The target is a toxin from Propionibacteriaceae, or possibly one domain of it: MHVEFEFKSSAFRHGCCAEDIEAAWRQWLTDFIEGDHPVKVIRLGFDQAGRLLEIGAHTLEDEGRVIVFHAMPARKRYTDAI

The starting binder is an antibody Fv: VH: QVQLQESGPGLVKPSETLSLTCTVSGFTGEFYNDHWVRQAPGKGLEWLGVIYSDGYTNYNTPFTSRLTISVDTSKNQFSLKLSSVTAADTAVYYCARLDDEGDIHWGQGTLVTVSS VL: EIVLTQSPDFQSVTPKEKVTITCRASQSIIELVHWYQQKPDQSPKLLIKHATELESGIPSRFSGSGSGTDFTLTINSLEAEDAATYYCQQVFSSPRTFGQGTKLEIK

Here is the predicted structure of the unmutated complex.
Amino acid sequence: MHVEFEFKSSAFRHGCCAEDIEAAWRQWLTDFIEGDHPVKVIRLGFDQAGRLLEIGAHTLEDEGRVIVFHAMPARKRYTDAI
Amino acid sequence: QVQLQESGPGLVKPSETLSLTCTVSGFTGEFYNDHWVRQAPGKGLEWLGVIYSDGYTNYNTPFTSRLTISVDTSKNQFSLKLSSVTAADTAVYYCARLDDEGDIHWGQGTLVTVSS
Amino acid sequence: EIVLTQSPDFQSVTPKEKVTITCRASQSIIELVHWYQQKPDQSPKLLIKHATELESGIPSRFSGSGSGTDFTLTINSLEAEDAATYYCQQVFSSPRTFGQGTKLEIK
Repeated sequence: MHVEFEFKSSAFRHGCCAEDIEAAWRQWLTDFIEGDHPVKVIRLGFDQAGRLLEIGAHTLEDEGRVIVFHAMPARKRYTDAI
Repeated sequence: QVQLQESGPGLVKPSETLSLTCTVSGFTGEFYNDHWVRQAPGKGLEWLGVIYSDGYTNYNTPFTSRLTISVDTSKNQFSLKLSSVTAADTAVYYCARLDDEGDIHWGQGTLVTVSS
Repeated sequence: EIVLTQSPDFQSVTPKEKVTITCRASQSIIELVHWYQQKPDQSPKLLIKHATELESGIPSRFSGSGSGTDFTLTINSLEAEDAATYYCQQVFSSPRTFGQGTKLEIK
């Protein structure tokens, strides 16, 4: 299923670039799901260089859309949970 | 209240390595990333590369073979080394930090001249 | 690599006039443009983040607009101290390229 990425400017607050975020979203390891309408996901995934990122997004499964609002290197609290 | 200061030799001989350090004072959090930008006399700004506080780097393509950026989180410092310099590398070099809260801090810049 | 093209390269302007500077990206960067002011012998000074967010301490005569590929910096009533070179920078994709600069001089 194809994913259509939309980015909010907040996704770039910590200096990640778009191509690394998209790669990490697609090469995901695990999700932490928070709430619904729309679903809020914290996804851990590997970017093009194998760096583990945490990505916050709202997912609209009906439309195949991912609205990214947060991205940064994965924090220890998440890496400790896997 | 965050301040950045570039330091290093202002004169470098051709074919040698340009080496600069940026010292950061003030708290900027755990997940910052550090940039080097340069400006040749009379020219525009050129982005050289970034290092993240976890050590990951990304360099502008023309510099990948000559540029090394490193960070020392315990000293709150990051550095630039540019090898095999020529007169074309004469520029003002700026350091900058994107802090954990998304704020951008710039150094004052330091002129490095490459000359015999 | 995303190329940013600024227009004009140079403009001689009269105080109190409205000035616009444009920045065009070679592909969509949504709103991930910063605007910098640089005076001679000084470091770049951040004016605007993310196309429209005015930085603390920057006079309200400065504003930014645009999204996608076309961005504008506006100085609503030019003051003499605004004579400087202005740069846009994209932070969407690596390398984080700058425009070539727009020099403003007071007439």

Every structure and outcome described here is computed, and none has been measured. The prefixes H: and L: mark the antibody's heavy and light chains, while residues without a prefix, such as histidine H14, belong to the target. Numbering runs sequentially along each chain.

The site centres on target residues F12 to D20, where a loop carrying H14 and G15 joins two helical segments. On one side, the heavy chain lays H:F31 against M72 and R75, and gathers H:Y52, H:D54 and H:Y56 around R51. On the other, the light chain covers F7, S9, F12 and A18 and hydrogen-bonds to E19. Between them, H:E101, H:N33 and L:R96 form hydrogen bonds with R13, H14 and G15, respectively. Each step makes one or more swaps in the reference, the best design so far, which is initially the starting Fv.

Step 1 makes the swap H:F31->T in CDR-H1, and the variant ranks worse than the reference. The phenylalanine ring lies against M72 and R75. Threonine still meets M72 and picks up P73, but it no longer reaches R75. Methionine and the long stem of arginine both pack well against a flat ring, and a short, partly polar side chain probably covers them less fully. The starting design stays in place.

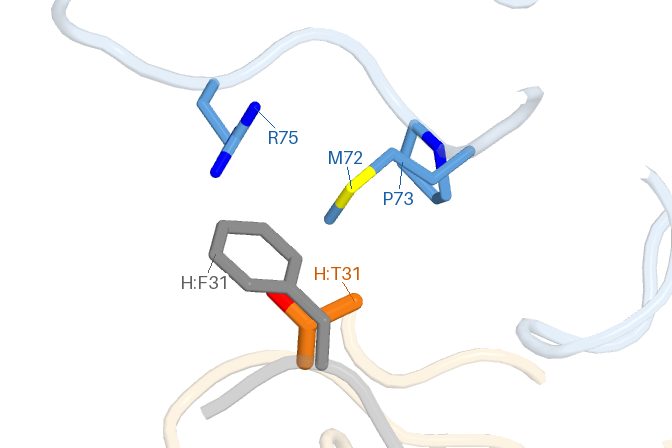
H:F31->T, with the old side chain in gray, the new one in orange and target residues M72, P73 and R75 in blue. These views use one predicted model apiece and draw its polar contacts as dashes; a bond that most other predictions lack is treated as absent in the text.

Step 2 pairs H:N58->Q with L:E53->D and ranks far better. In CDR-H2, the asparagine has no lasting contact with the target, whereas glutamine, one methylene longer, hydrogen-bonds to D20. Nearby H:Y56 now bonds to D20 as well, and H:F31 extends its packing to P73. In CDR-L2, the shorter acid merely gives up a faint touch on S9. The contacts suggest that reaching D20 is what helps, although this step alone cannot separate the swaps. Both carry forward into the new reference.

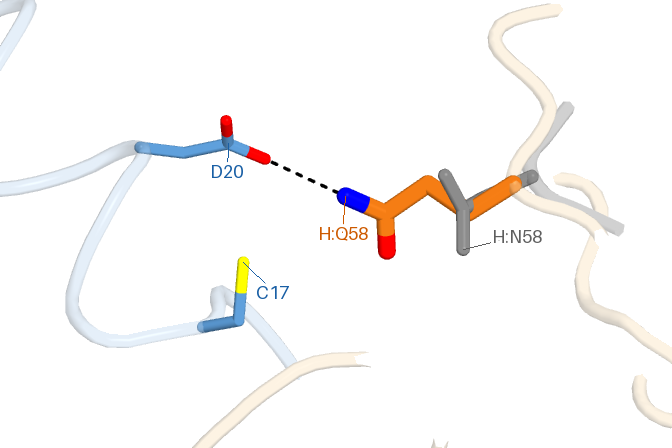
H:N58->Q beside target residues C17 and D20.

In step 3, H:Y56->D ranks far worse. The tyrosine does double duty, hydrogen-bonding to D20 while its ring rests on A49 and R51. Aspartate only grazes those last two residues. The losses also spread: H:D54 drops its salt bridge with R51, H:Y52 its packing on G15, and L:S94 its backbone hydrogen bond to E19. An acid near an arginine can look attractive, but here the ring seems to matter more, perhaps because it helps hold R51 in position. The tyrosine is kept.

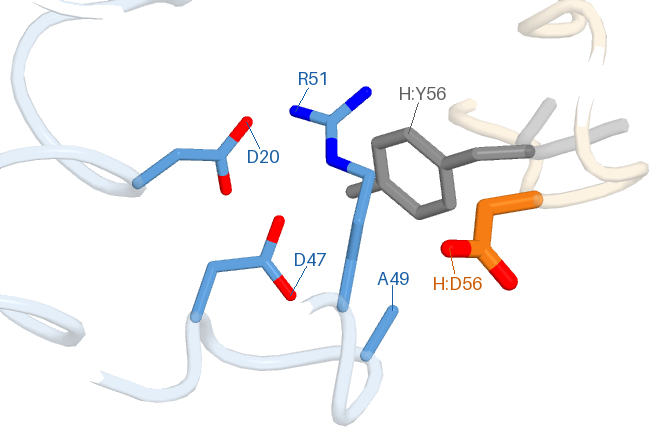
H:Y56->D with target residues D20, D47, A49 and R51.

Step 4 combines H:N33->D, H:D100->W and L:R96->W. The result ranks far worse and is set aside. In the reference, H:N33 and L:R96 hydrogen-bond to the backbone of H14 and G15, while H:D100 just brushes R13 and H14. The variant cannot be placed reliably on the target, so its contacts are unknown. Aspartate lacks asparagine's hydrogen-bond donor, and the tryptophans may crowd the loop, but no single swap can be blamed.

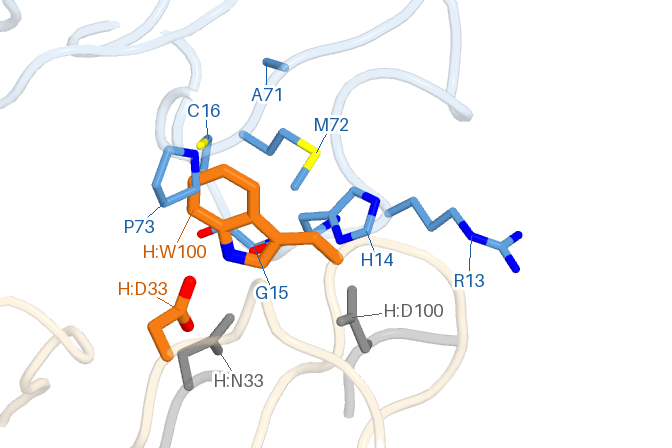
H:D100->W and H:N33->D, overlaid on the reference pose near target residues R13, H14, G15 and M72.

With H:D100->Y, L:F92->Y and L:R96->T, step 5 ranks worse. H:Y100 engages much more than the aspartate does, packing on H14 and M72, bonding to R75 and making a backbone hydrogen bond to H14. H:Y52 also gains P73, and L:S94 gains C17. Against that, L:T96 loses the arginine's bond to the G15 backbone, and L:Y92 holds F12 and A18 but lets go of F7. H:F31 slips off P73, H:Y52 stops packing on G15, and H:Y56 loses its bond to D20. The new contacts apparently fail to repay the lost ones, and the reference stands.

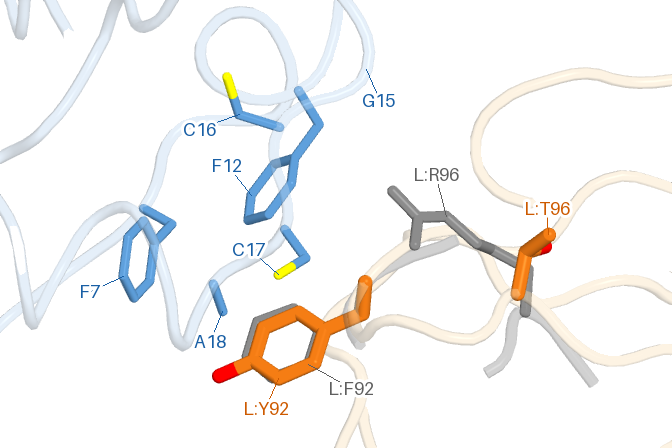
L:F92->Y and L:R96->T among target residues F7, F12, G15 and A18.

Step 6 tries H:F31->V, H:D54->R and L:F92->L, which together rank far worse. No dependable model of the complex emerges, leaving only the old contacts to reason from. H:D54 forms a salt bridge with R51, so an arginine there would bring like charges together. The other swaps remove the rings that cover M72, P73 and R75 on one flank and F7, F12 and A18 on the other. Any of these changes could contribute, and none is retained.

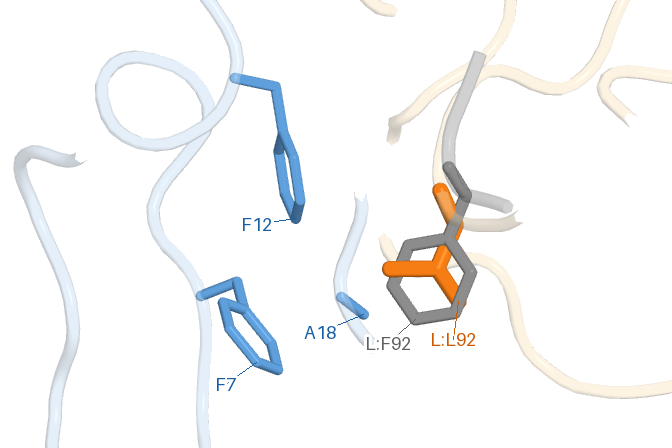
L:F92->L next to target residues F7, F12 and A18.

Step 7 changes CDR-L3 through L:S94->I and L:R96->T, and it too ranks far worse. In the reference, L:S94 makes a backbone hydrogen bond to E19 and L:R96 reaches the G15 backbone. How the variant would sit is uncertain. Threonine is probably too short to stand in for arginine, as step 5 suggests, and a branched isoleucine may fit poorly where serine sits. Both original residues stay.

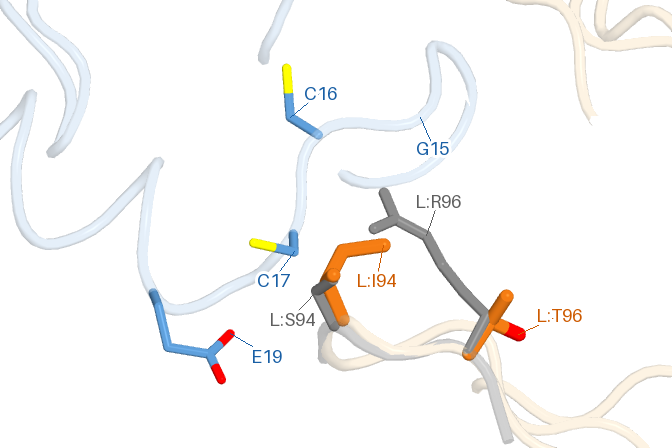
L:S94->I and L:R96->T with target residues G15, C16, C17 and E19.

The swaps of step 8, H:Y56->L and H:D100->R, give a design that ranks far worse, with no trustworthy binding arrangement. Leucine is hydrophobic but has neither the flat ring that tyrosine lays on A49 and R51 nor a hydroxyl for D20. At H:100, a positive charge replaces a negative one close to R13 and might be repelled. Both explanations are plausible, and the pair is dropped.

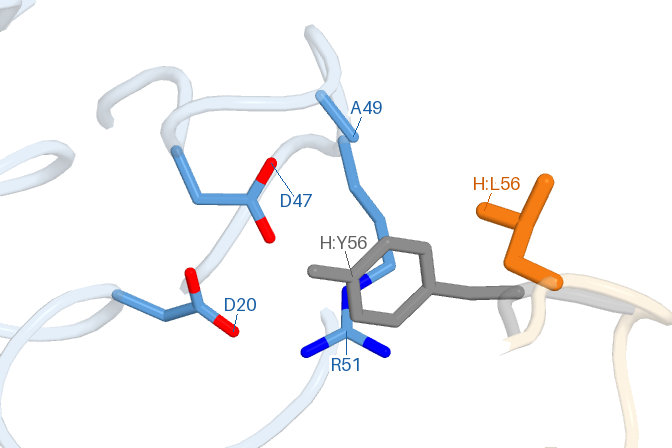
H:Y56->L, overlaid on the reference pose beside target residues D20, A49 and R51.

Step 9 introduces H:F31->V and H:Q58->H. This variant ranks far worse, so the reference is unchanged. Valine retains only M72 from the patch that phenylalanine covers, losing P73 and R75, which echoes the cost of a small side chain in step 1. Histidine still hydrogen-bonds to D20, though it need not do so as favorably as glutamine. The visible losses are modest and do not fully explain so large a drop.

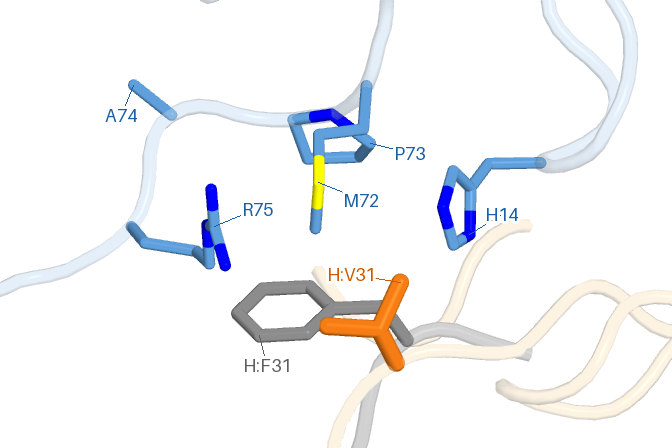
H:F31->V facing target residues M72, P73 and R75.

In step 10, the combination of H:Y52->T, H:D54->S and L:S94->H ranks far worse and is discarded. The heavy-chain swaps remove a tyrosine that engages G15 and R51, along with the acid that pairs with R51. The light-chain swap puts a ring where serine sits close to E19. Stripping R51 of its partners is a likely cost, but the modelled complex is too uncertain to confirm it.

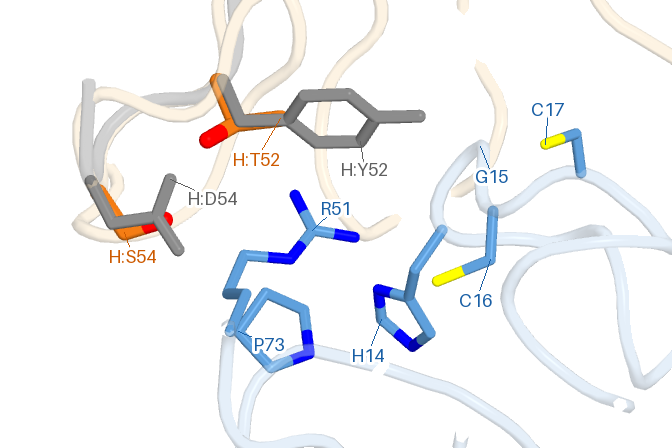
H:Y52->T and H:D54->S, overlaid on the reference pose with target residues G15, C16, R51 and P73.

Step 11 couples H:F31->Y to H:Y56->E and ranks worse. H:Y31 keeps M72 and R75, trading contact with P73 for a hydrogen bond to the K76 backbone. H:E56 still lies against R51 but gives up A49 and D20. As in step 3, H:Y52 stops packing on G15 and H:D54 loses its salt bridge, here simply resting against R51. The repeated pattern suggests that an acid at H:56 unsettles CDR-H2, while the effect of H:Y31 alone remains unknown. Neither swap is kept.

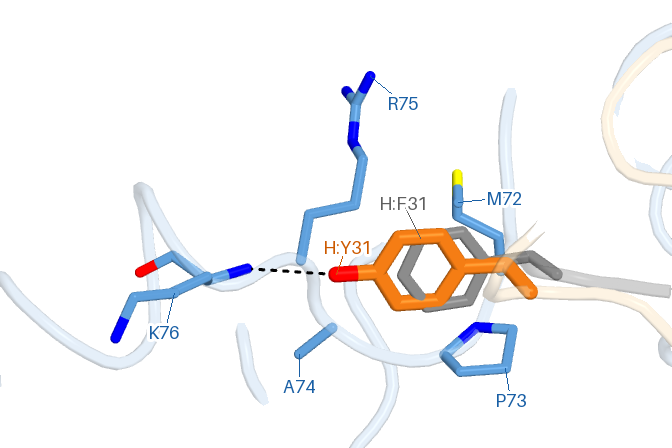
H:F31->Y alongside target residues M72, P73, R75 and K76.

Step 12 makes the single swap L:S94->R, which ranks far worse. Locally the arginine looks productive, preserving the backbone bond to E19, packing on C17 and E19, and forming a salt bridge with D20. However, H:Y56 loses its own bond to D20, and H:F31 comes away from P73. The arginine may compete for an acid that the heavy chain already serves, so a new salt bridge has to be weighed against what it displaces. Serine remains.

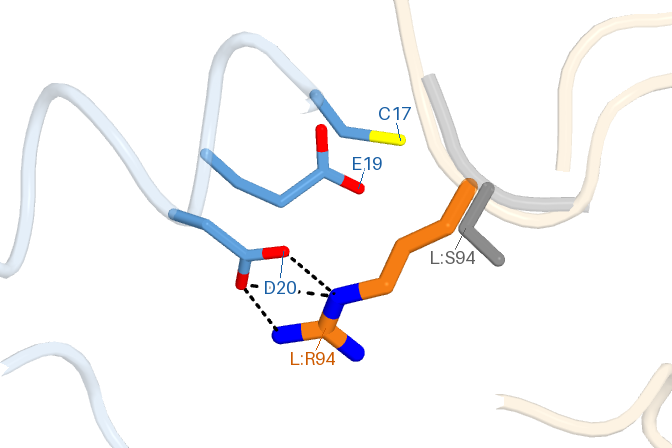
L:S94->R near target residues C17, E19 and D20.

In step 13, H:Y52->W ranks better. Tyrosine packs against G15 and R51 and hydrogen-bonds to the G15 backbone. Tryptophan gives up that bond but spreads across H14, G15, C16, R51 and P73. Because glycine has no side chain, a broad ring can lie close to this loop, and the wider coverage probably outweighs the lost hydroxyl. The reference now carries H:W52 along with H:Q58 and L:D53.

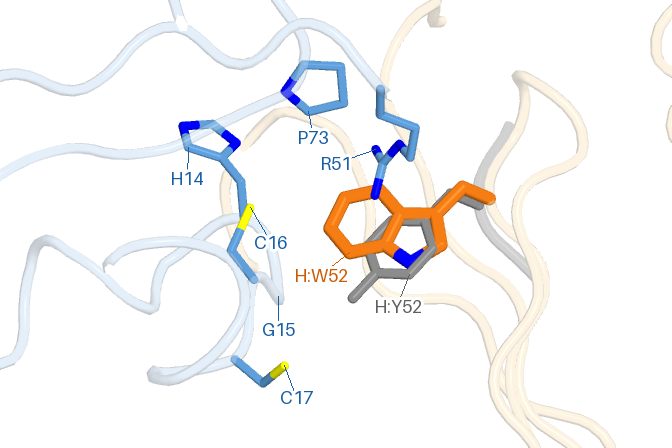
H:Y52->W with target residues H14, G15, C16, R51 and P73.

Step 14, L:L32->A in CDR-L1, leaves the ranking about the same. Leucine touches S9 and F12, and alanine keeps only F12. The extra reach to a small, polar serine appears to be worth little. With no clear gain, the reference keeps its leucine.

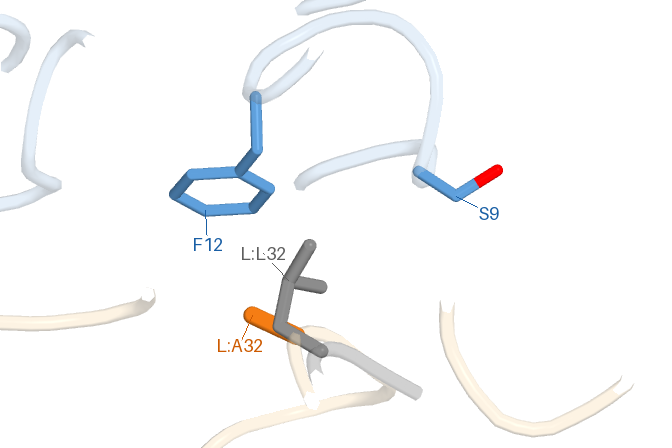
L:L32->A beside target residues S9 and F12.

Step 15 tests L:I30->W, and the design ranks far worse. Isoleucine rests on F7, whereas tryptophan leaves it for F5 and E6 along the same strand. Although H:W52 gains a bond to the H14 backbone, L:F92 loses F12, L:S93 loses its bond to E19, and H:Y56 loses its bond to D20. Changes this widespread suggest that the bulky indole shifts how the whole Fv sits. The swap is not carried forward.

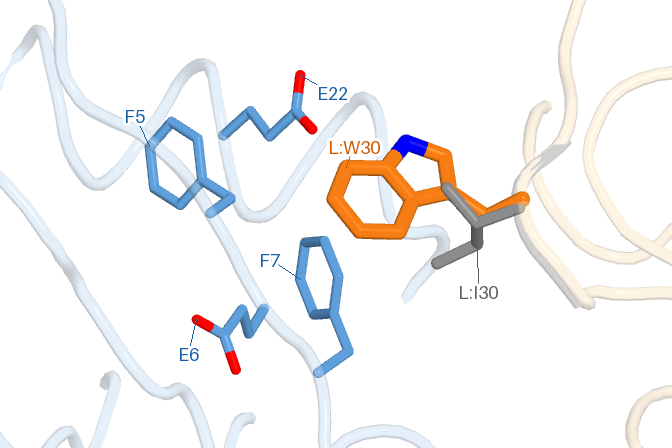
L:I30->W, with the old binder overlaid on the new pose near target residues F5, E6 and F7.

Step 16 applies L:D53->E and ranks roughly level with the reference, which stays as it is. Aspartate makes no persistent contact, and the restored glutamate only skims S9. Since undoing this half of step 2 changes so little, that earlier gain most likely comes from H:N58->Q.

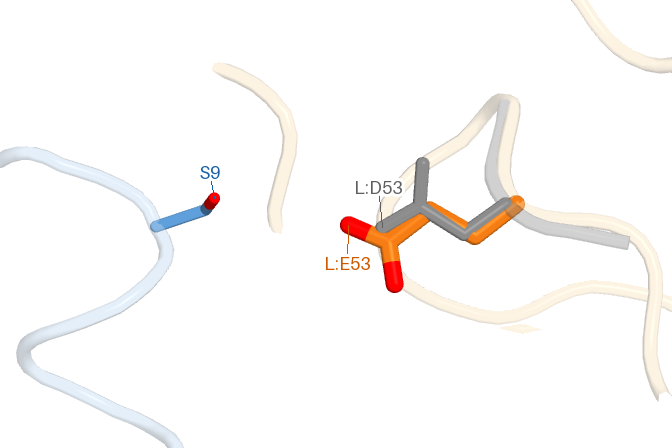
L:D53->E and target residue S9.

Step 17 brings together L:I30->Y, L:L32->A and L:D53->E. The variant ranks better and becomes the reference. L:Y30 keeps the contact with F7, adds E6 and hydrogen-bonds to the F5 backbone, while L:F92 also packs on F7. L:A32 again holds F12 without S9, and L:E53 lightly brushes S9. Those two swaps are each about neutral alone, making tyrosine the probable source of the gain. Unlike tryptophan, it seems able to extend along the strand without abandoning F7.

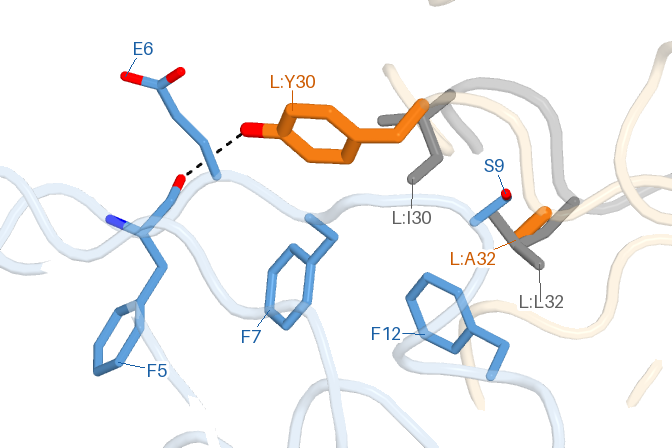
L:I30->Y and L:L32->A with target residues F5, E6, F7, S9 and F12.

This design is the best of the series and ranks far better than the start, with a confidently predicted interface. It differs from the start by H:Y52->W, H:N58->Q, L:I30->Y and L:L32->A, since L:53 is back to glutamate.

Its sequence is: VH: QVQLQESGPGLVKPSETLSLTCTVSGFTGEFYNDHWVRQAPGKGLEWLGVIWSDGYTQYNTPFTSRLTISVDTSKNQFSLKLSSVTAADTAVYYCARLDDEGDIHWGQGTLVTVSS VL: EIVLTQSPDFQSVTPKEKVTITCRASQSIYEAVHWYQQKPDQSPKLLIKHATELESGIPSRFSGSGSGTDFTLTINSLEAEDAATYYCQQVFSSPRTFGQGTKLEIK

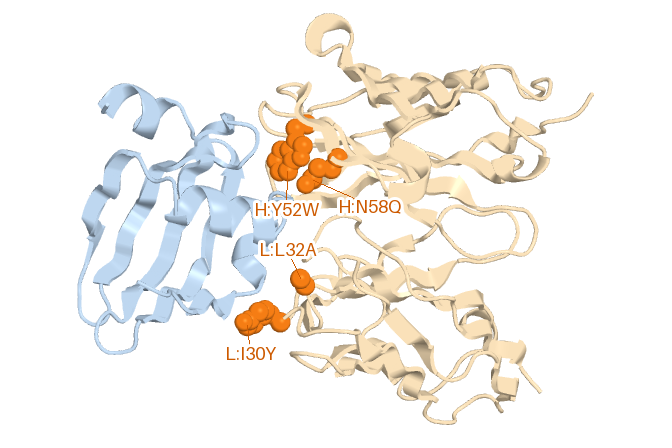
The whole final complex, with the target in pale blue, the binder in pale orange and the side chains that differ from the start as orange spheres.

Against this target, the predictions favor aromatic packing on both sides of a hydrogen-bonded central loop. CDR-H2 carries much of the interface, with a broad tryptophan at H:52 over G15, C16, R51 and P73, an acid at H:54 for R51, a tyrosine at H:56 spanning A49, R51 and D20, and a glutamine at H:58 long enough to reach D20. Phenylalanine at H:31 suits the patch of M72, P73 and R75. On the light-chain side, the favored design has tyrosine at L:30 along F5 to F7, phenylalanine at L:92 over F7, F12 and A18, and small serines at L:93 and L:94 beside E19. It also retains H:N33 and L:R96 as donors to the loop backbone, although these, like H:D54 and L:F92, are only ever swapped in combination.

Predicted binding changes little between leucine and alanine at L:32, or between the two acids at L:53. It falls in designs with a small side chain at H:31, an acid or leucine at H:56, a large residue at L:94 or tryptophan at L:30. Ring size is best chosen position by position, and the predictions favor added contacts that leave the existing network around R51, D20 and the central loop largely intact.